# Fitting a nanobody to a bacterial DUF1330 protein

The surface this nanobody covers is mostly helical, a patch of hydrophobic side chains bordered by acidic ones. It belongs to the target, a bacterial DUF1330 domain-containing protein.

Target sequence: MTARGYVIAHLRNVKFGPDVQRYMEQIEATFELFGGTWLIHGAASEIVEGDWPGDIVIIEFPTLSAARDWYSSPAYQAILSLRTGHMDSRVALVPGVPAGYRSAHTIAKLLAT

Starting nanobody: QVQLQESGGGLVQPGGSLRLSCIASGRTSSLSAVGWFRQVPGKERTFVSGIGLDSGSTYYVNSVKGRFTISRDRAKNTVYLQMNSLKPEDTAVYYCAAQDADYASSYWGQGTQVTVSS

Co-folded model of the target and the binder:
Amino acid sequence: MTARGYVIAHLRNVKFGPDVQRYMEQIEATFELFGGTWLIHGAASEIVEGDWPGDIVIIEFPTLSAARDWYSSPAYQAILSLRTGHMDSRVALVPGVPAGYRSAHTIAKLLAT
Amino acid sequence: QVQLQESGGGLVQPGGSLRLSCIASGRTSSLSAVGWFRQVPGKERTFVSGIGLDSGSTYYVNSVKGRFTISRDRAKNTVYLQMNSLKPEDTAVYYCAAQDADYASSYWGQGTQVTVSS
């Protein structure tokens, strides 16, 4: 089966206010037709290694192309500044592993380079 | 305003096929995506499949990949869900939904029943 896609956001210095609240109220409607669902939404992190200031958000999509199409969609782009104007954020789109993935696959690839 | 009307539901035996249609009417030029959702009584509505109208990309929940195919006919403002190899767990009310480029304007159909039973 096709690997899933993930939108991973790292949010720092969040200034909660009317714009951020509106973003939070509207974002679900922007991703649901692309099959998006919350996986992580800013739960407090237990830091075990290194420095990790801020919050993590993860939205899971059926594929990476669904995540990509959502992010570039007119509906999401219309609310984007409600978030970006009020925090320091980094957002990445990351493919998941396919069904049946084992680390032996990656080890073999690394050893071949 | 956009109106969505689903059709094509019915009763079918396991292993059978159905094709659902979603016809959009009204001010459809601003639509950016169309999707199919399904709902079993007592449970939340869940995503089944979607198509991005600009990109043409298609998306499926894993449980239907390889069995369901979403497609569109731009001339008829219609999106189809071809459902093959149907299973009893596919039994649900199927809803068509459309996303307007204006975030505040999401549209939903009334639903069409699909029942897979011997």
């Amino acid at each position: 089966m096709t690997a899933r896609g993930y939108v991973i956001a790292h949010l720092r210095n969040v200034k909660f206010g009317p714009d951020v609240q509106r973003y939070m109220e509207q974002i679900e409607a922007t991703f649901e037709l692309f099959g998006g669902t919350w996986l992580i939404h800013g739960a407090a992190s237990e830091i075990v290694e290194g420095d990790w200031p801020g919050d993590i958000v993860i939205i899971e999509f059926p594929t990476l192309s669904a995540a990509r199409d959502w992010y570039s969609s007119p509906a999401y782009q219309a609310i984007l500044s409600l978030r970006t104007g009020h925090m320091d954020s980094r957002v990445a789109l990351v493919p998941g592993v396919p069904a049946g993935y084992r680390s032996a696959h990656t080890i073999a690839k690394l050893l071949a380079t | 305003q956009v109106q969505l009307q689903e059709s094509g539901g019915g009763l079918v035996q396991p292993g059978g096929s159905l094709r659902l249609s979603c016809i959009a009417s009204g001010r459809t030029s601003s639509l950016s995506a169309v999707g199919w959702f399904r709902q079993v009584p007592g449970k939340e509505r869940t995503f089944v499949s979607g198509i991005g109208l600009d990109s043409g990309s298609t998306y499926y929940v894993n449980s239907v990949k390889g069995r369901f195919t979403i497609s569109r006919d731009r001339a008829k403002n219609t999106v189809y869900l071809q459902m093959n190899s149907l299973k009893p767990e596919d039994t649900a009310v199927y809803y068509c939904a459309a996303q307007d480029a204006d975030y505040a304007s999401s549209y939903w159909g009334q639903g069409t029943q699909v029942t897979v039973s011997s």

At the outset, binder framework residues F37 and F47 lie against target L33, with F47 also reaching target F34. Binder Y59 in CDR2 hydrogen bonds to target D69, and binder Q99 in CDR3 to the backbone of target A29 and T30. Numbering runs sequentially along each chain, not by an antibody scheme. Every structure and outcome here is a prediction, with no measured affinity behind it.

## G35R and A98I

What happens when two small binder residues, in CDR1 and CDR3, become arginine and isoleucine? The mutant is a far poorer predicted binder. G35 and A98 only graze target L33, and their replacements leave no reliable pose. Crowding is plausible, but either substitution could be responsible.

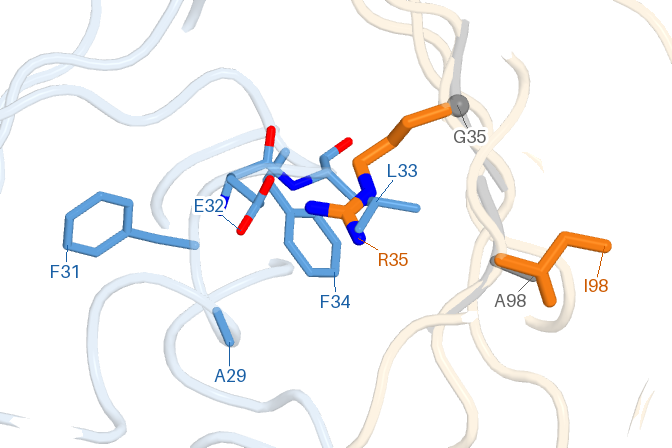
G35R and A98I laid onto the earlier pose near target L33 and F34, with old side chains gray, new ones orange and target residues blue. These views use one predicted model apiece and draw its polar contacts as dashes; a bond that most other predictions lack is treated as absent in the text.

## V34T

Does trading a methyl for a hydroxyl in CDR1 matter? V34T gives a better predicted binder and becomes the working design. Valine and threonine both just brush target L33, so the contacts do not explain the gain.

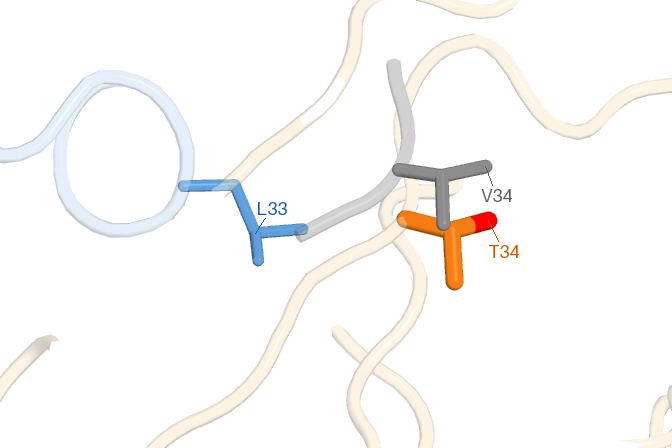
V34T beside target L33.

## Y59W and S106V

How does the binder fare with a larger ring at 59 and valine at 106? It is a poorer predicted binder. Y59 rests on target F34, A66 and D69 and hydrogen bonds to D69. Tryptophan keeps the packing and adds target P62, but bonds instead to the backbone of target L33 and F34. Binder V106 settles against target L33, while contacts with target M1 and Q26 disappear. Losing the tyrosine hydroxyl may matter, though neither substitution is isolated.

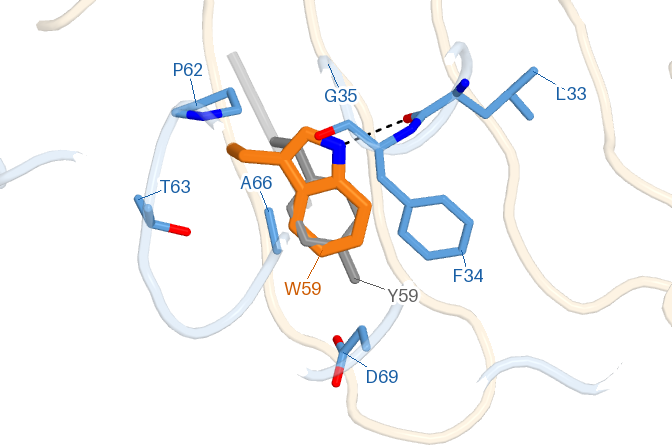
Y59W among target L33, F34, P62, A66 and D69.

## A33V

What does a branched side chain do at binder position 33? A33V makes a better predicted binder and is carried forward. Alanine meets only target L33 in the working design, whereas valine spans target L33 and F34, and binder A97 now presses on L33 too. Fuller coverage of this hydrophobic pair probably explains the gain.

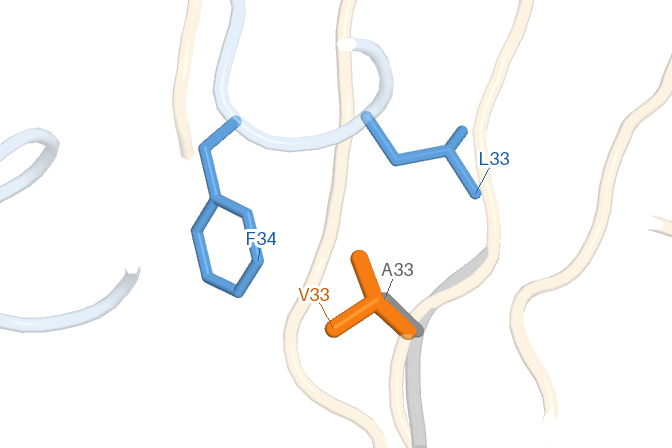
A33V with target L33 and F34.

## Y59E and A98I

Can glutamate stand in for binder Y59 while A98 becomes isoleucine? This mutant is a much poorer predicted binder, with no dependable pose. Glutamate removes the ring that covers target F34 and would put negative charge near target D69, although A98I may also contribute.

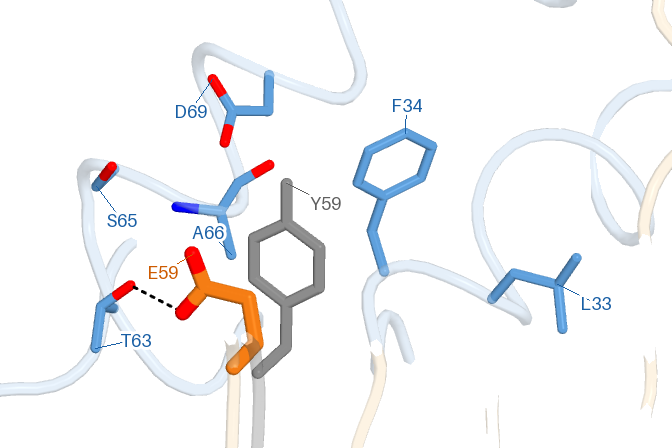
Y59E near target F34, A66 and D69.

## S106R

What comes of placing arginine in CDR3 at 106? S106R is neither a better nor a poorer predicted binder, and is not kept. Serine's hydrogen bond to target E32 gives way to packing and a salt bridge. The cost of desolvating and ordering a long, charged side chain may cancel the attraction.

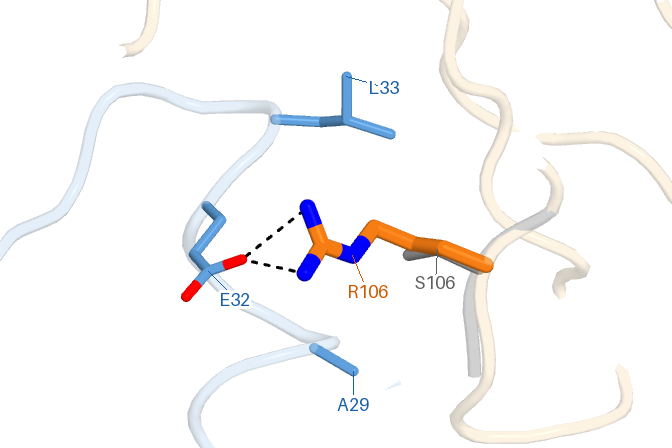
S106R with target A29, E32 and L33.

## G35R and A98G

And if G35R is paired with glycine at 98? The result is again a far poorer predicted binder. Where both original residues skim target L33, the mutant cannot be placed with confidence. Suspicion falls on the shared arginine, but both pairings also remove binder A98.

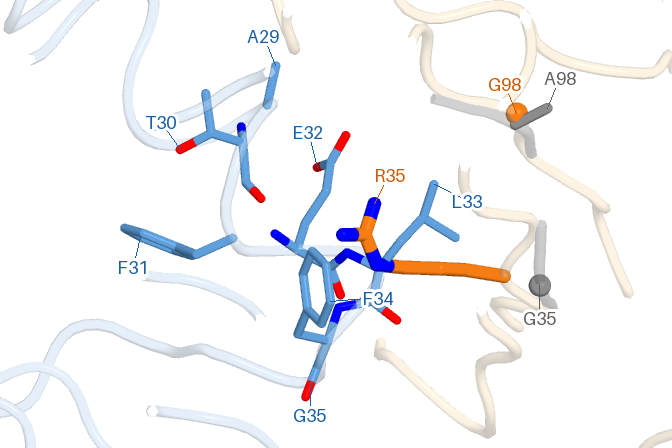
G35R and A98G laid onto the earlier pose near target E32, L33 and F34.

## G35L and S57D

How about leucine at 35, with aspartate at 57 in CDR2? Together they make a much poorer predicted binder. The nanobody sits differently: L35 leans on target F34, and binder residue 57 moves from the edge of target D69 to that of P74. Bulk at 35 or repulsion between the aspartates could drive the shift.

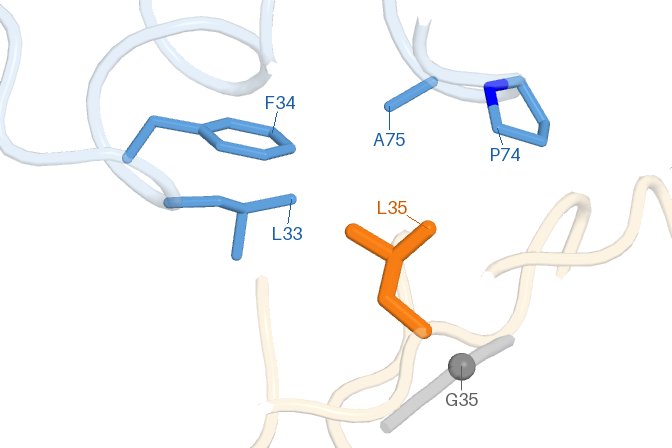
G35L, with the old binder laid onto the new pose, near target L33, F34, P74 and A75.

## Q99T

Does shortening binder Q99 to threonine change anything? As a predicted binder it is about equal, and glutamine stays. Threonine keeps the hydrogen bond to the target A29 backbone but gives up target T30 and A75. A new bond from the backbone of binder Y103 to target Q26 may compensate.

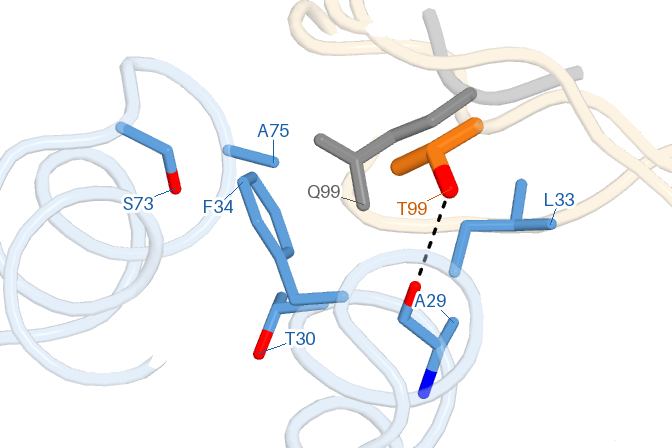
Q99T near target A29, T30 and A75.

## S32D and D102R

What follows from adding an acid in CDR1 and reversing a charge in CDR3? A better predicted binder emerges, and both substitutions join the working design. Neither original residue touches the target steadily. Binder D32 now grazes target S73 and P74, binder R102 grazes target A78, and binder S106 loses its bond to target E32. These faint contacts neither explain the gain nor divide the credit.

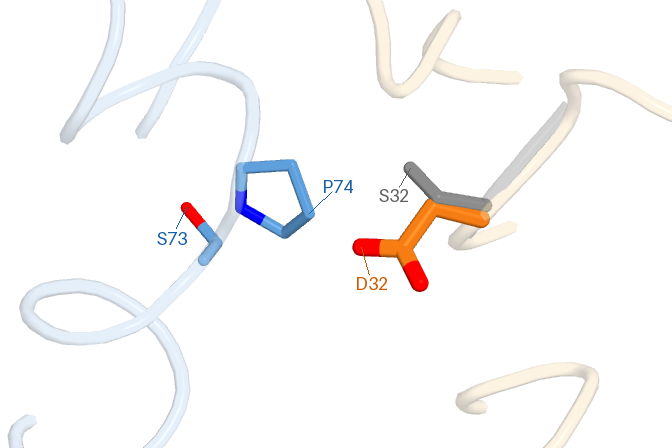
S32D beside target S73 and P74.

## Y59M

Can flexible methionine do the job of binder Y59? Y59M is a far poorer predicted binder. It still lies against target F34 and A66, but loses both the packing and the hydrogen bond with target D69. Hydrophobic contact alone appears insufficient here.

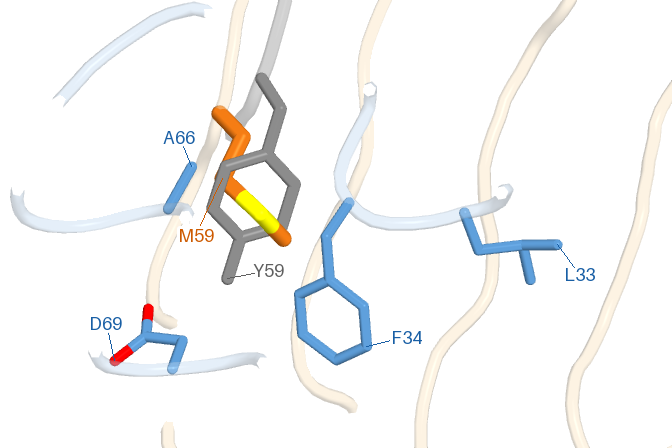
Y59M with target F34, A66 and D69.

## S105T

What does an extra methyl at binder position 105 do? S105T yields a comparable predicted binder, leaving the working design unchanged. Either residue only skims target A29. Binder S106 regains its hydrogen bond to target E32, without evident benefit.

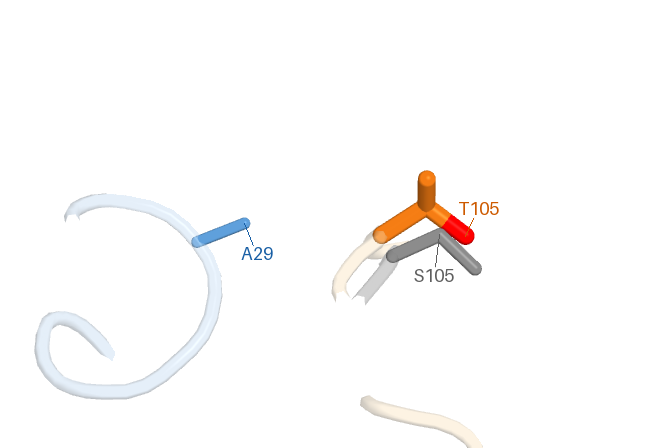
S105T beside target A29.

## V33R and T34V

What if binder position 33 takes arginine while 34 returns to valine? The pair produces a poorer predicted binder. R33 still covers target L33 and F34, and binder residue 34 remains marginal, but binder Q99 loses its bond to the target T30 backbone. A long, charged residue may suit this hydrophobic spot badly, though the reversion clouds that reading.

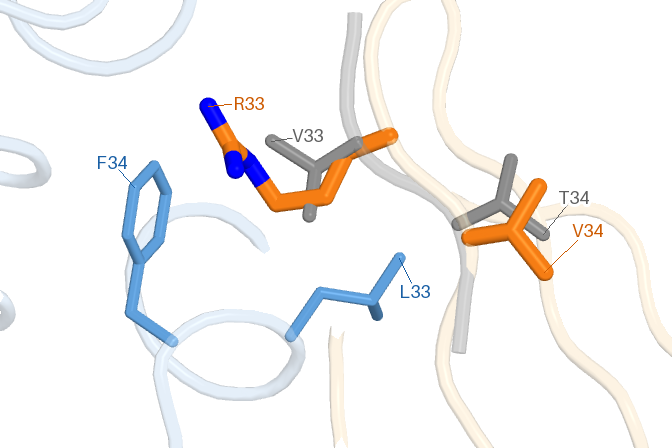
V33R and T34V with target L33 and F34.

## V33S and A97Q

How do polar side chains fare at binder positions 33 and 97? The mutant is a much poorer predicted binder. V33 and A97 both rest on target L33, and with serine and glutamine no convincing pose appears. Lost hydrophobic cover, crowding by glutamine, or both may be responsible.

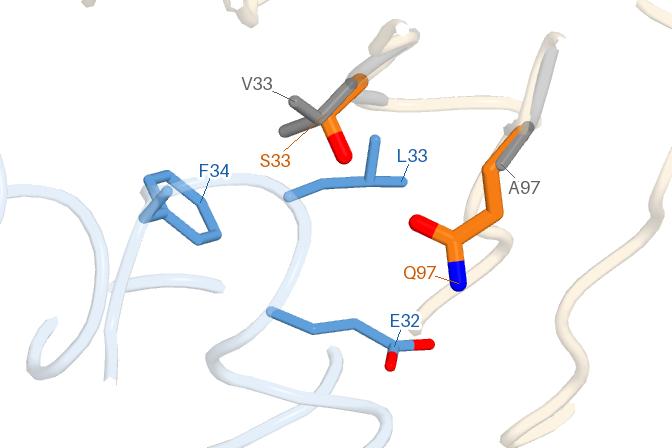
V33S and A97Q laid onto the earlier pose near target E32, L33 and F34.

## S105T and S106N

What happens when S105T comes with asparagine at 106? This is a better predicted binder and the new working design. Binder S106 only brushes the target, whereas N106 hydrogen bonds to target E32 and the A29 backbone and nestles against A29 and L33. Binder W108 also meets target E32, while binder T105 makes no steady contact. Since S105T alone changes little, asparagine probably supplies the gain, its compact amide reaching both backbone and side chain.

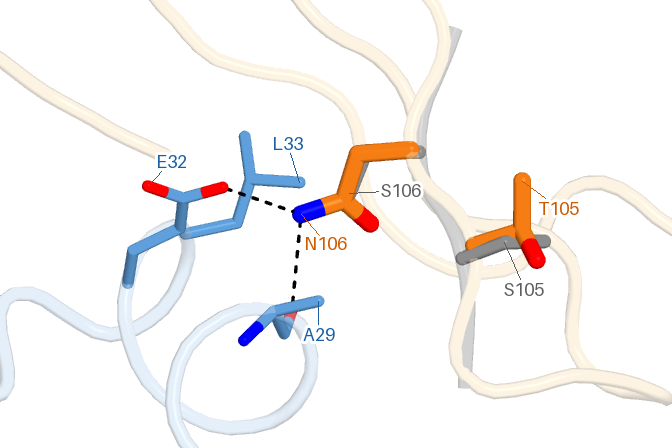
S106N and S105T near target A29, E32 and L33.

## Y103Q and A104L

Does it matter if CDR3 loses a ring at 103 and gains leucine at 104? The mutant is much the same as a predicted binder, and is set aside. Binder residue 103 loses its light touch on target A75, and leucine only skims target Q26 and I79, where alanine sits against Q26. Binder D32 settles onto target P74, perhaps offsetting these losses.

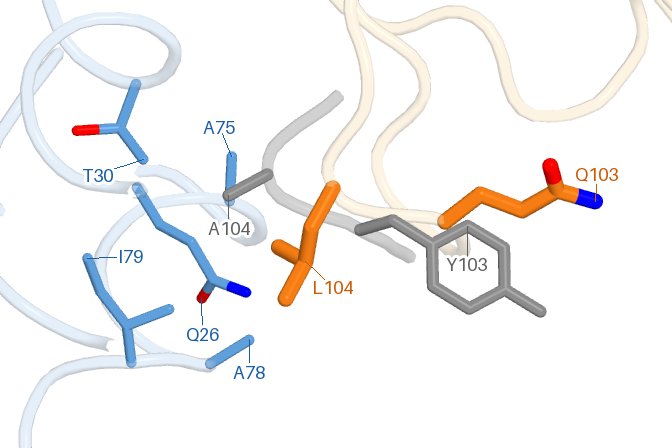
A104L and Y103Q near target Q26, A75 and I79.

## Y59L

How does branched leucine compare with tyrosine at binder position 59? It makes a poorer predicted binder. Leucine contacts target F34, P62 and A66 but loses D69. New contacts from binder F47 to target P62 and from binder N62 to the target T2 backbone apparently cannot make up for that.

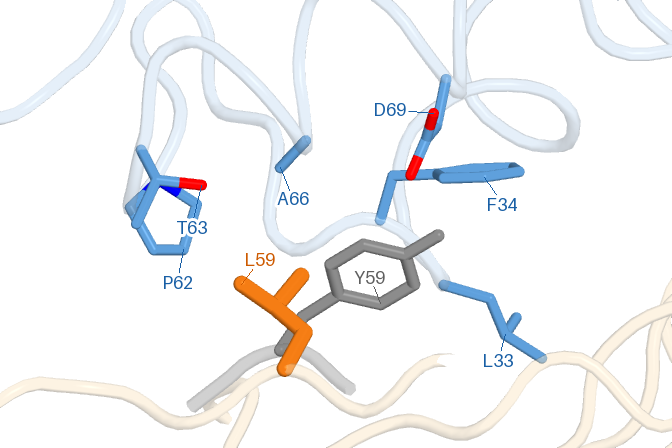
Y59L among target F34, P62, A66 and D69.

## T34V

What does restoring valine at binder position 34 do by itself? It leaves an equally good predicted binder, and threonine stays. Both residues just graze target L33. Threonine's earlier advantage may depend on the surrounding sequence, and V33R now looks the likelier cause of the decline when paired with T34V.

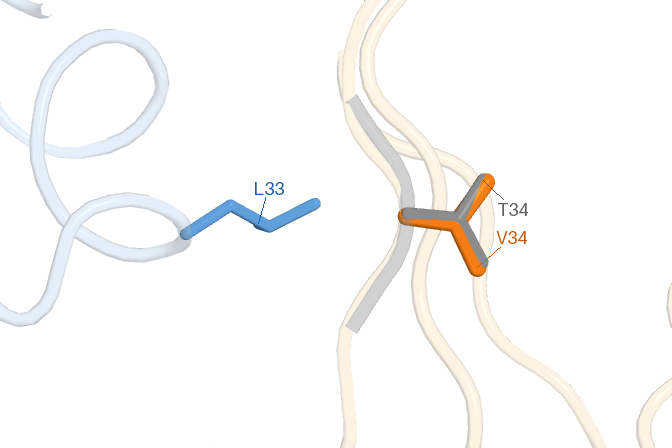
T34V beside target L33.

## The resulting design and what the target wants

The best design carries S32D, A33V, V34T, D102R, S105T and S106N, and is a far better predicted binder than the starting nanobody.

Final sequence: QVQLQESGGGLVQPGGSLRLSCIASGRTSSLDVTGWFRQVPGKERTFVSGIGLDSGSTYYVNSVKGRFTISRDRAKNTVYLQMNSLKPEDTAVYYCAAQDARYATNYWGQGTQVTVSS

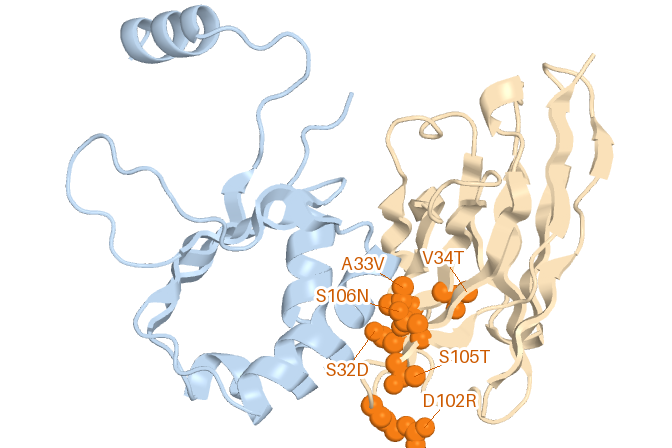
The whole final complex, with the target pale blue, the binder pale orange and side chains that differ from the start as orange spheres.

The predictions favor a snug hydrophobic cover over target L33 and F34, supplied by binder V33, F37, F47 and A97. They favor tyrosine at binder position 59, where it both lies against target F34 and A66 and hydrogen bonds to target D69. Every mutant replacing it is a poorer predicted binder.

Along the target helix bearing A29 and E32, the predictions favor neutral polar side chains that reach the backbone: asparagine at binder position 106, and glutamine or threonine at 99. A salt bridge to target E32 brings no predicted advantage, and binder positions 103 to 105 tolerate the substitutions tried.

They argue against bulk at binder position 35, replacing binder A98, and polar or charged residues at binder positions 33 and 97. Those cautions are less certain, because each rests on mutants carrying two substitutions at once.